# Shaping a nanobody against the LtfC/p132/Gp6 beta-sandwich domain

A tyrosine in a loop near the target's N-terminus stood out at this site, beside a beta strand and a patch of aliphatic side chains. The target was an LtfC/p132/Gp6 beta-sandwich domain-containing protein, and the binder was a nanobody. All structures were modelled, and effects on binding were predicted from those models rather than measured.

Target sequence: MTAATYDLVIDQGSDFAIDLTITEGGTAKNLTGYSGRAQIRTTHAATSTSASFTVTIVNAANGTMKLELQAATTTALAAGRYVYDLEIHTANDATVKRLIQGSVTINQQVTR

Starting nanobody: EVQLVESGGGLVQAGGSLRLSCVASGIIVEDSTLAWYRQPPGNERDWVATIISDIELYADSVKGRFTVSRDNAKNTLYLQMNSLEPEDTATYYCWDNKYKIWGQGTLVTVSS

Predicted structure:
């Protein structure tokens, strides 16, 4: 199963949030038993994470979740282009599904 | 040639609802990454919602009030807007991520 490709643009120094609804065949996916994780790295092969999104399951039965970075985190990220993905997984990674992957562009802030 | 044509805008009172349509030609809506943006009077174009594969993405400002969807038989993208507020007044645009094509826009005016 191939993850959707979607590129993000995040302004350095600002909070970032997006809300997601996950469906299967047009019907909300039940996320009960799932947790989300999402990381940002300079490259796919990078050994260290540049940042991690906070991933919240908002309403599992309705397939809703939220992906966030706080302003402190976006301030600390150097401007430039990164890669990211978002996964949902069950306990002990018994099931892992990558939902989205792509690039993250961090736009440089002017006010500091 | 790829074309996106928005319709369904109009004048609506606060608290009301409106459904926007974006009819596509030259692409298959089911296979496309499509988005809604809006441009309030005198302001820049802001992202509203994206649909990609089985995932719906929403700006924090519209979550729970707006729903993006598609009708593959009609090759049409929809934006259902509920609980409208005067701050939702804008020209709404359909956007195709692959070809970087905008529609012409449809004006939504929300009165007090």
């Amino acid at each position: 199963m191939t993850a959707a490709t979607y590129d993000l643009v995040i302004d350095q120094g600002s909070d970032f949030a997006i809300d997601l609804t996950i469906t299967e065949g047009g019907t909300a996916k039940n996320l009960t038993g799932y947790s989300g994780r999402a990381q940002i790295r300079t490259t796919h092969a990078a050994t260290s994470t540049s940042a991690s999104f906070t991933v919240t399951i908002v309403n599992a039965a309705n397939g809703t979740m939220k992906l966030e970075l706080q302003a402190a985190t976006t301030t600390a990220l150097a401007a430039g282009r990164y890669v990211y993905d978002l996964e949902i997984h069950t306990a002990n990674d018994a099931t892992v599904k990558r939902l989205i992957q792509g690039s993250v562009t961090i736009n440089q802030q002017v006010t500091r | 040639e790829v074309q996106l044509v928005e319709s369904g805008g109009g004048l609506v009172q606060a608290g009301g609802s409106l459904r926007l349509s974006c009819v596509a030609s030259g692409i298959i809506v089911e296979d496309s990454t499509l988005a809604w943006y809006r441009q309030p009077p005198g302001n820049e174009r802001d992202w509203v919602a994206t649909i990609i594969s089985d995932i719906e993405l929403y700006a924090d400002s519209v979550k729970g009030r707006f729903t993006v969807s598609r009708d593959n038989a009609k090759n049409t993208l929809y934006l259902q807007m509920n609980s409208l507020e005067p701050e939702d007044t804008a020209t709404y645009y359909c956007w195709d991520n692959k070809y970087k094509i905008w529609g012409q826009g449809t004006l939504v005016t929300v009165s007090s």

Residues were numbered sequentially along each chain, not by an antibody scheme. Each mutant was built from the running best, initially the starting nanobody, and compared with it.

## The hydrophobic surface around target Tyr6 and Leu20

The first mutant combined Ser53 to Trp and Leu57 to Tyr in the binder's CDR2. Ser53 had only grazed target Ala4, while Leu57 lay against target Tyr6 and Leu20. Predicted affinity was far lower, and no reliable pose emerged. Either aromatic side chain may have crowded the interface, but their effects could not be separated.

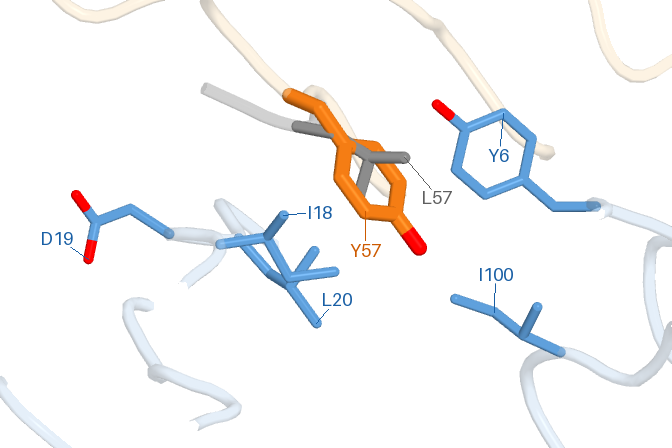
Leu57 to Tyr, with the old side chain gray, the new one orange, and target residues including Tyr6, Ile18 and Leu20 blue. These views use one predicted model apiece and draw its polar contacts as dashes; the text follows the consensus of the predictions, so the two can differ.

Binder Leu57 to Ile moved the branch point of the side chain touching target Tyr6 and Leu20. Predicted affinity hardly changed. Isoleucine kept those contacts and reached target Ile18, but binder Thr50 lost its hydrogen bond to Tyr6, perhaps cancelling the benefit. Leucine stayed.

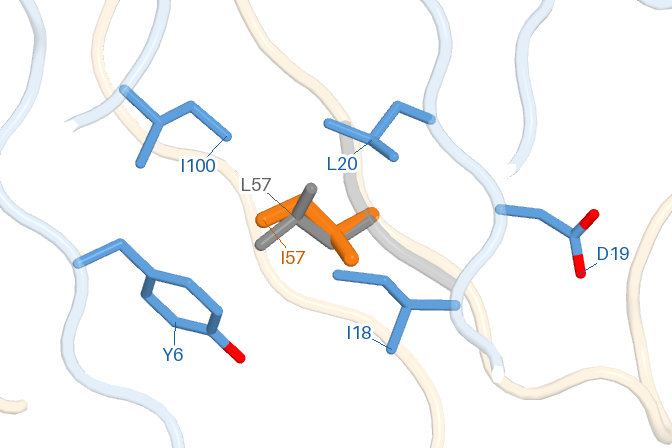
Leu57 to Ile beside target Tyr6, Ile18 and Leu20.

Binder Ile55 to Tyr replaced a residue nestled among target Leu20, Ile22, Leu99 and Ile100. The result was a large predicted loss. The complex could not be modelled with confidence, possibly because a long, rigid side chain with a polar tip suited this aliphatic pocket poorly.

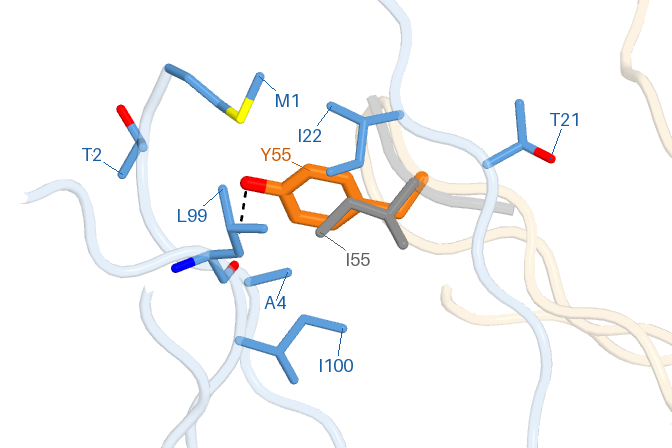
Ile55 to Tyr near target Ile22, Leu99 and Ile100.

Binder Leu57 to Asn put an amide where hydrocarbon had met target Tyr6 and Leu20. This was predicted to weaken binding greatly, and the pose became uncertain. Asparagine is close to leucine in size, so the likelier problem was burying a polar group without suitable partners.

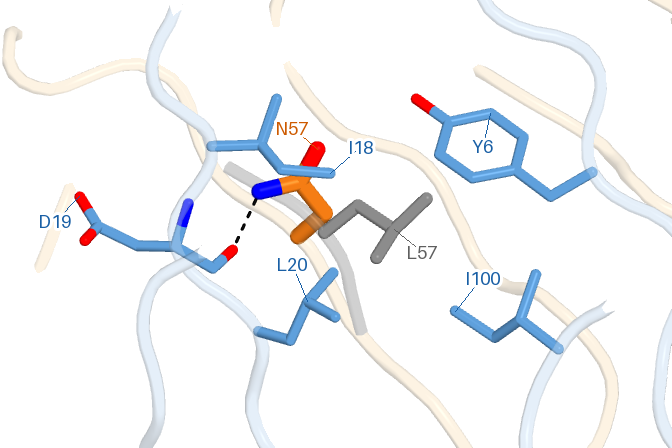
Leu57 to Asn with target Tyr6, Ile18 and Leu20.

Binder Leu57 to Arg brought a long, charged side chain to the same contacts. The mutant performed about as well in silico as the running best, which was retained. Arginine touched target Tyr6, Ile18 and Leu20 and hydrogen-bonded to Tyr6, and binder Ile52 also reached that ring. However, binder Trp47 lost contact with Ile18, and binder Thr50 lost its packing and hydrogen bond with Tyr6. Unlike asparagine, arginine could probably offer a nonpolar stem while satisfying its polar end, with the losses nearby offsetting any advantage.

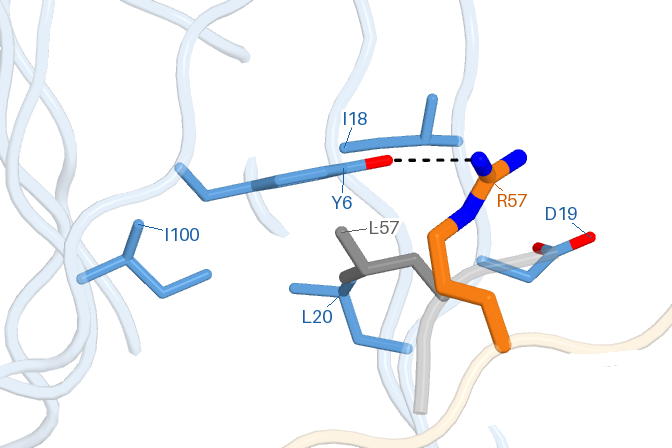
Leu57 to Arg alongside target Tyr6, Ile18 and Leu20.

## The target strand from Asp19 to Thr23

Binder Tyr58 to Arg altered a residue whose backbone hydrogen-bonded to that of target Asp19. Predicted affinity increased, making this mutant the running best. Arginine preserved the backbone bond and added a hydrogen bond to target Thr21, a plausible source of the gain, although binder Glu56 stopped packing against that threonine.

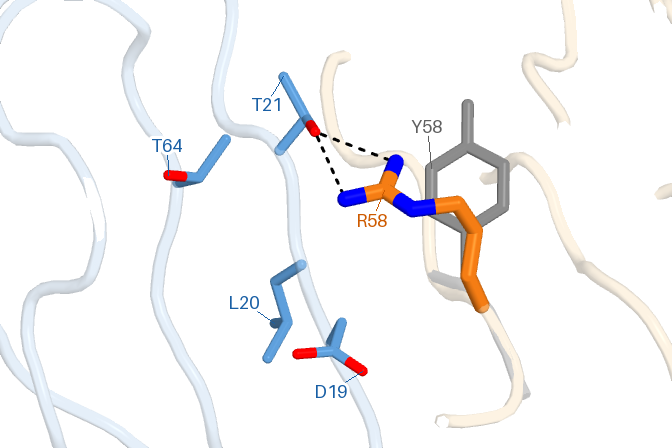
Tyr58 to Arg beside target Asp19, Leu20 and Thr21.

With Arg58 in place, binder Glu56 to His was paired with Leu57 to Tyr. Glu56 had shared a backbone hydrogen bond with target Thr21, and Leu57 had touched target Tyr6 and Leu20. The pair badly underperformed in silico and gave no trustworthy pose. Tyr57 was now a suspect common to two large losses, though neither mutant isolated it.

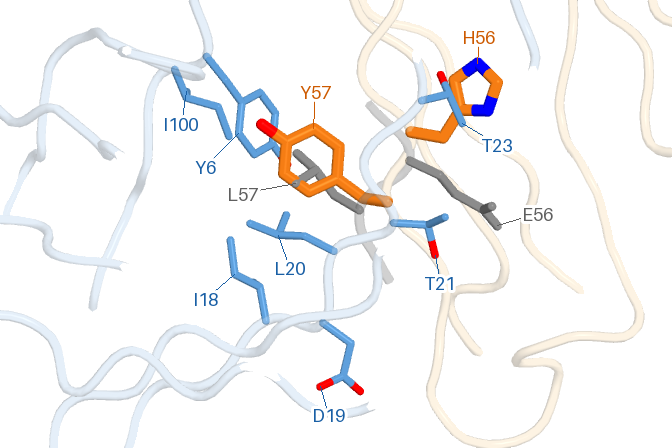
Glu56 to His and Leu57 to Tyr near target Tyr6, Leu20, Thr21 and Thr23.

Binder Glu56 to Leu removed the charge from the residue bonded to target Thr21. Predicted affinity was essentially unchanged, so the running best stood. Leucine kept the backbone bond, which needs no particular side chain, and added no contacts.

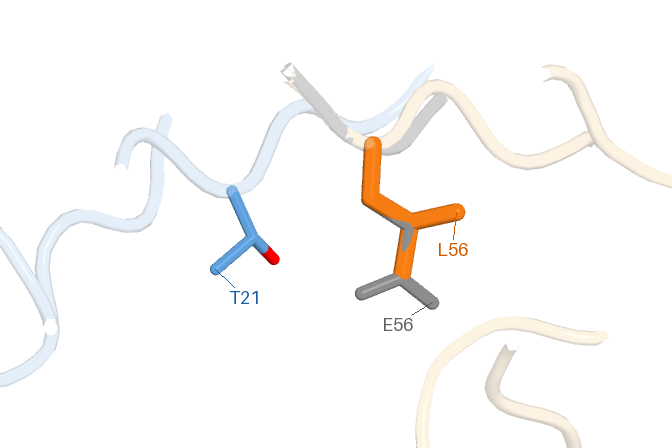
Glu56 to Leu next to target Thr21.

The next mutant combined binder Glu56 to Leu with Arg58 to Tyr. Glu56 had paired with the backbone of target Thr21, while Arg58 had bonded to target Asp19 and Thr21. Together they were predicted to strengthen binding, and both were carried forward. The backbone bonds survived, arginine's bond to Thr21 disappeared, and Leu56 now rested against target Thr21 and Thr23, whose methyl groups can favor a nonpolar neighbor.

This running best differed from the start only by Leu56, a replacement that had been neutral beside Arg58. Residues two apart on a strand point the same way, so positions 56 and 58 may have competed for space over Thr21.

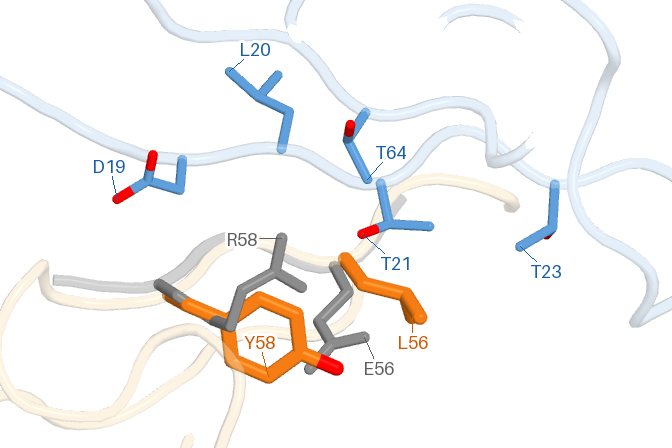
Glu56 to Leu and Arg58 to Tyr along target Asp19, Thr21 and Thr23.

Binder Asp54 to Glu lengthened a residue that touched target Thr23 and held it through backbone hydrogen bonds. There was no clear predicted gain or loss, and aspartate stayed. Glutamate kept those interactions, touched target Glu24, and added hydrogen bonds to Thr23 and the backbone of target Glu24 and Gly25. Such bonds may only have repaid the cost of displacing water and ordering a flexible side chain.

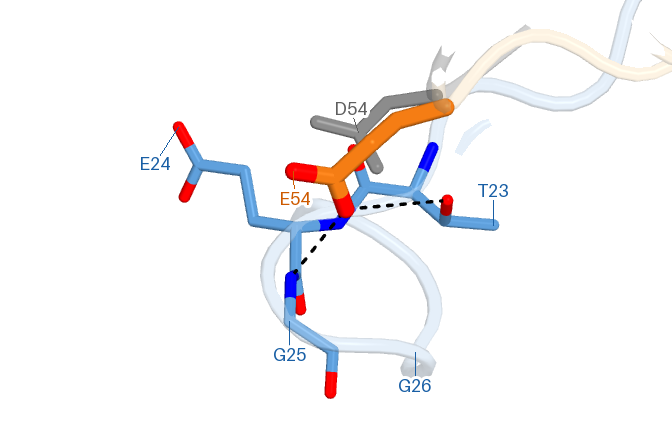
Asp54 to Glu near target Thr23, Glu24 and Gly25.

## The aliphatic pocket and its surroundings

Binder Ile55 to Trp and Leu56 to Ile were made together. Ile55 had occupied the pocket of target Leu20, Ile22, Leu99 and Ile100, while Leu56 had covered target Thr21 and Thr23. Predicted affinity decreased sharply, with no dependable pose. An oversized indole would fit the earlier tyrosine result, but Ile56 could also have contributed.

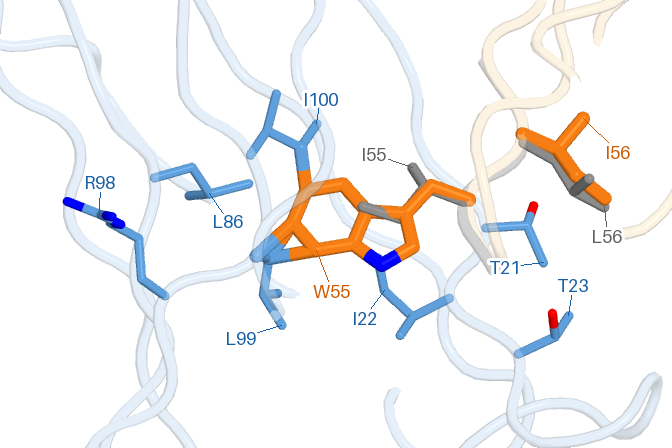
Ile55 to Trp and Leu56 to Ile with target Thr21, Ile22, Thr23, Leu99 and Ile100.

Binder Leu57 to Ile, at the contact with target Tyr6 and Leu20, was then repeated with Leu56 present. This time predicted affinity was much lower. Isoleucine still touched those residues, but binder Tyr58 lost its backbone bond to target Asp19, and binder Trp47 and Thr50 lost their packing against target Ile18 and Tyr6, respectively. Branching close to the backbone may have shifted the strand in this setting, though the contacts did not explain why Glu56 had allowed it.

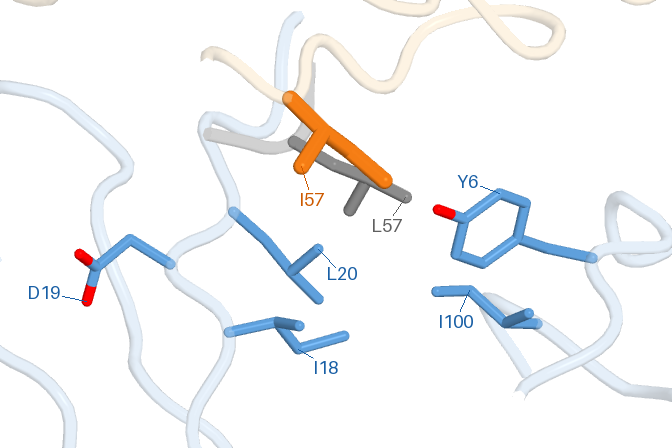
Leu57 to Ile near target Tyr6, Ile18, Asp19 and Leu20.

Binder Ser53 to Asp placed a charge on a residue that only brushed target Ala4. Predicted affinity held steady, and serine was kept. Aspartate made equally faint contact, probably too little to matter.

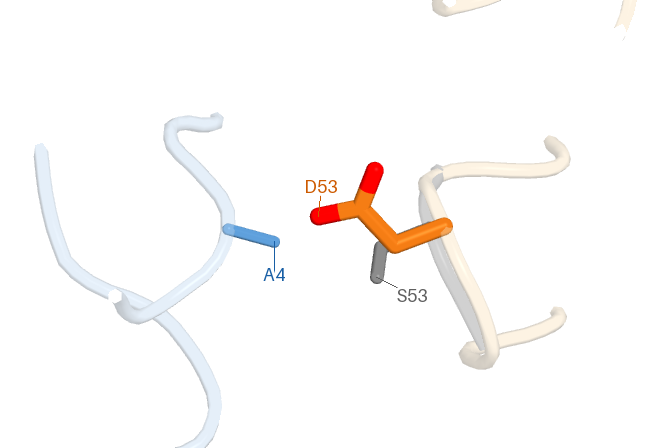
Ser53 to Asp beside target Ala4.

Binder Ile55 to Phe, in the aliphatic pocket, was accompanied by Ala59 to Met, at a position scarcely reaching target Asp19. The mutant underperformed the running best in silico. Phenylalanine retained the pocket contacts and added target Ala4, while methionine remained peripheral. The ring may have fitted less well despite touching more, although an effect of Met59 could not be excluded.

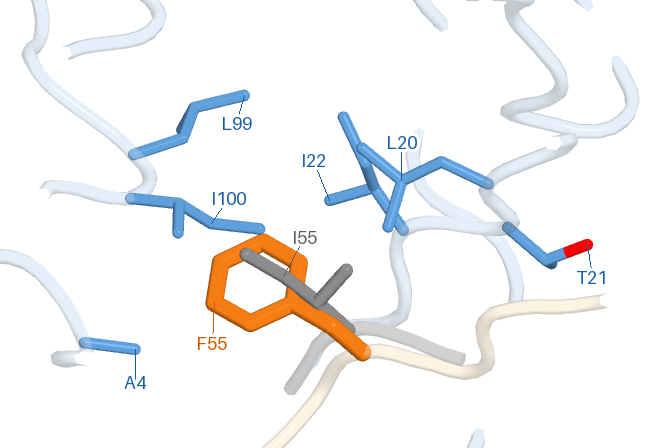
Ile55 to Phe among target Ala4, Leu20, Ile22, Leu99 and Ile100.

Binder Leu56 to Pro came with Ala59 to Ser. Leu56 had covered target Thr21 and Thr23 and bonded to the Thr21 backbone, whereas Ala59 had merely skimmed target Asp19. A large predicted loss followed, and the binder could not be placed reliably. Proline lacks an amide hydrogen and restricts the backbone, so it plausibly disrupted strand pairing, but neither replacement was tested alone.

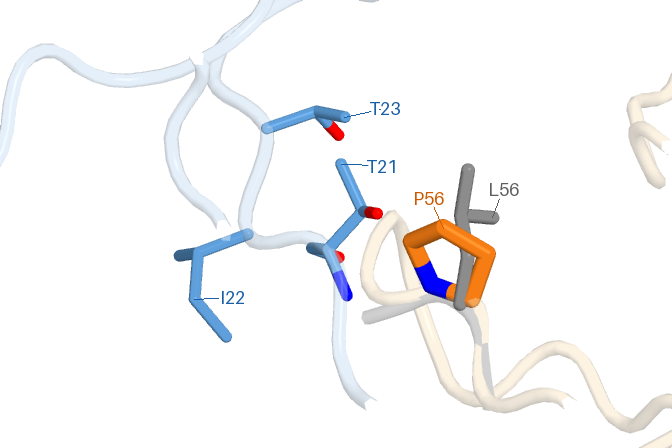
Leu56 to Pro, overlaid on the earlier design's pose, with target Thr21, Ile22 and Thr23.

## The target's N-terminal loop

Binder Ile52 to Val shortened a side chain that, in the running best, touched target Ala4 and Tyr6. The mutant outperformed that design in silico and replaced it. Valine kept the Tyr6 contact and gave up Ala4. The contacts did not explain the gain, though a smaller residue may have eased crowding against the loop.

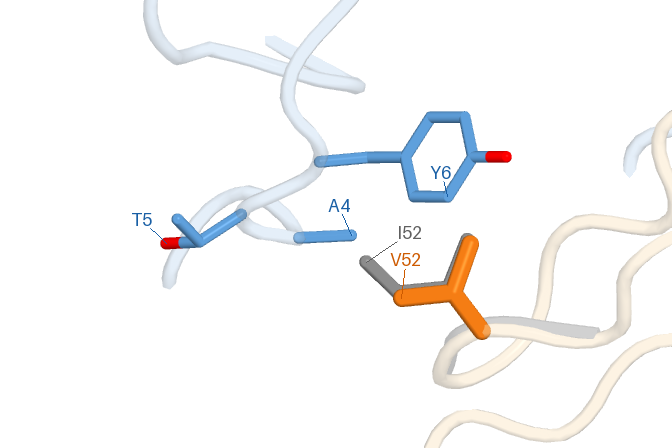
Ile52 to Val beside target Ala4, Thr5 and Tyr6.

## The interface as a whole

The overall best design carried Ile52 to Val and Glu56 to Leu. Its predicted affinity was far higher than that of the start, and its interface was modelled with confidence.

Final nanobody: EVQLVESGGGLVQAGGSLRLSCVASGIIVEDSTLAWYRQPPGNERDWVATIVSDILLYADSVKGRFTVSRDNAKNTLYLQMNSLEPEDTATYYCWDNKYKIWGQGTLVTVSS

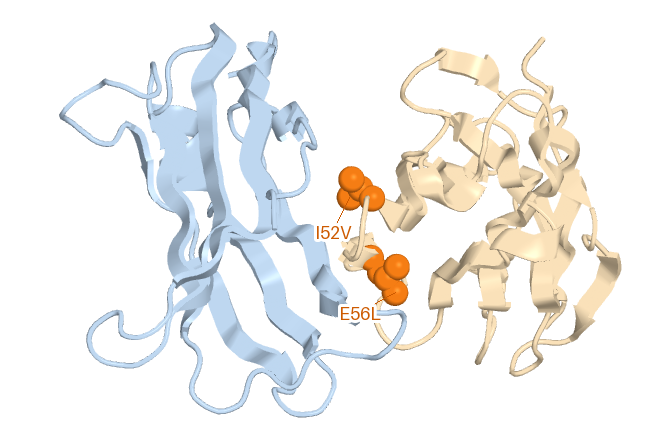
The final complex, with the target pale blue, the binder pale orange, and the side chains changed from the start as orange spheres.

The predictions favored a binder whose positions 54, 56 and 58 paired backbone to backbone with target Thr23, Thr21 and Asp19. Along that segment they favored moderately sized aliphatic side chains: Ile55 in the pocket, Leu56 across the threonines when accompanied by Tyr58, and Leu57 against target Tyr6 and Leu20. Binder Val52, Thr33 and Thr50 supplied compact neighbors for Tyr6. The untested framework contacts persisted, with binder Trp47 against target Ile18 and salt bridges from binder Asp60 and Lys63 to target Lys66 and Asp19, respectively.

The predictions argued against aromatic residues at binder position 55, asparagine at 57, and Ile57 alongside Leu56. Tyr57 and Pro56 also looked risky, on the evidence of paired replacements only. Extra contacts alone did not ensure a predicted gain, and the favored side chains were those that suited their neighbors while leaving the backbone pairing intact.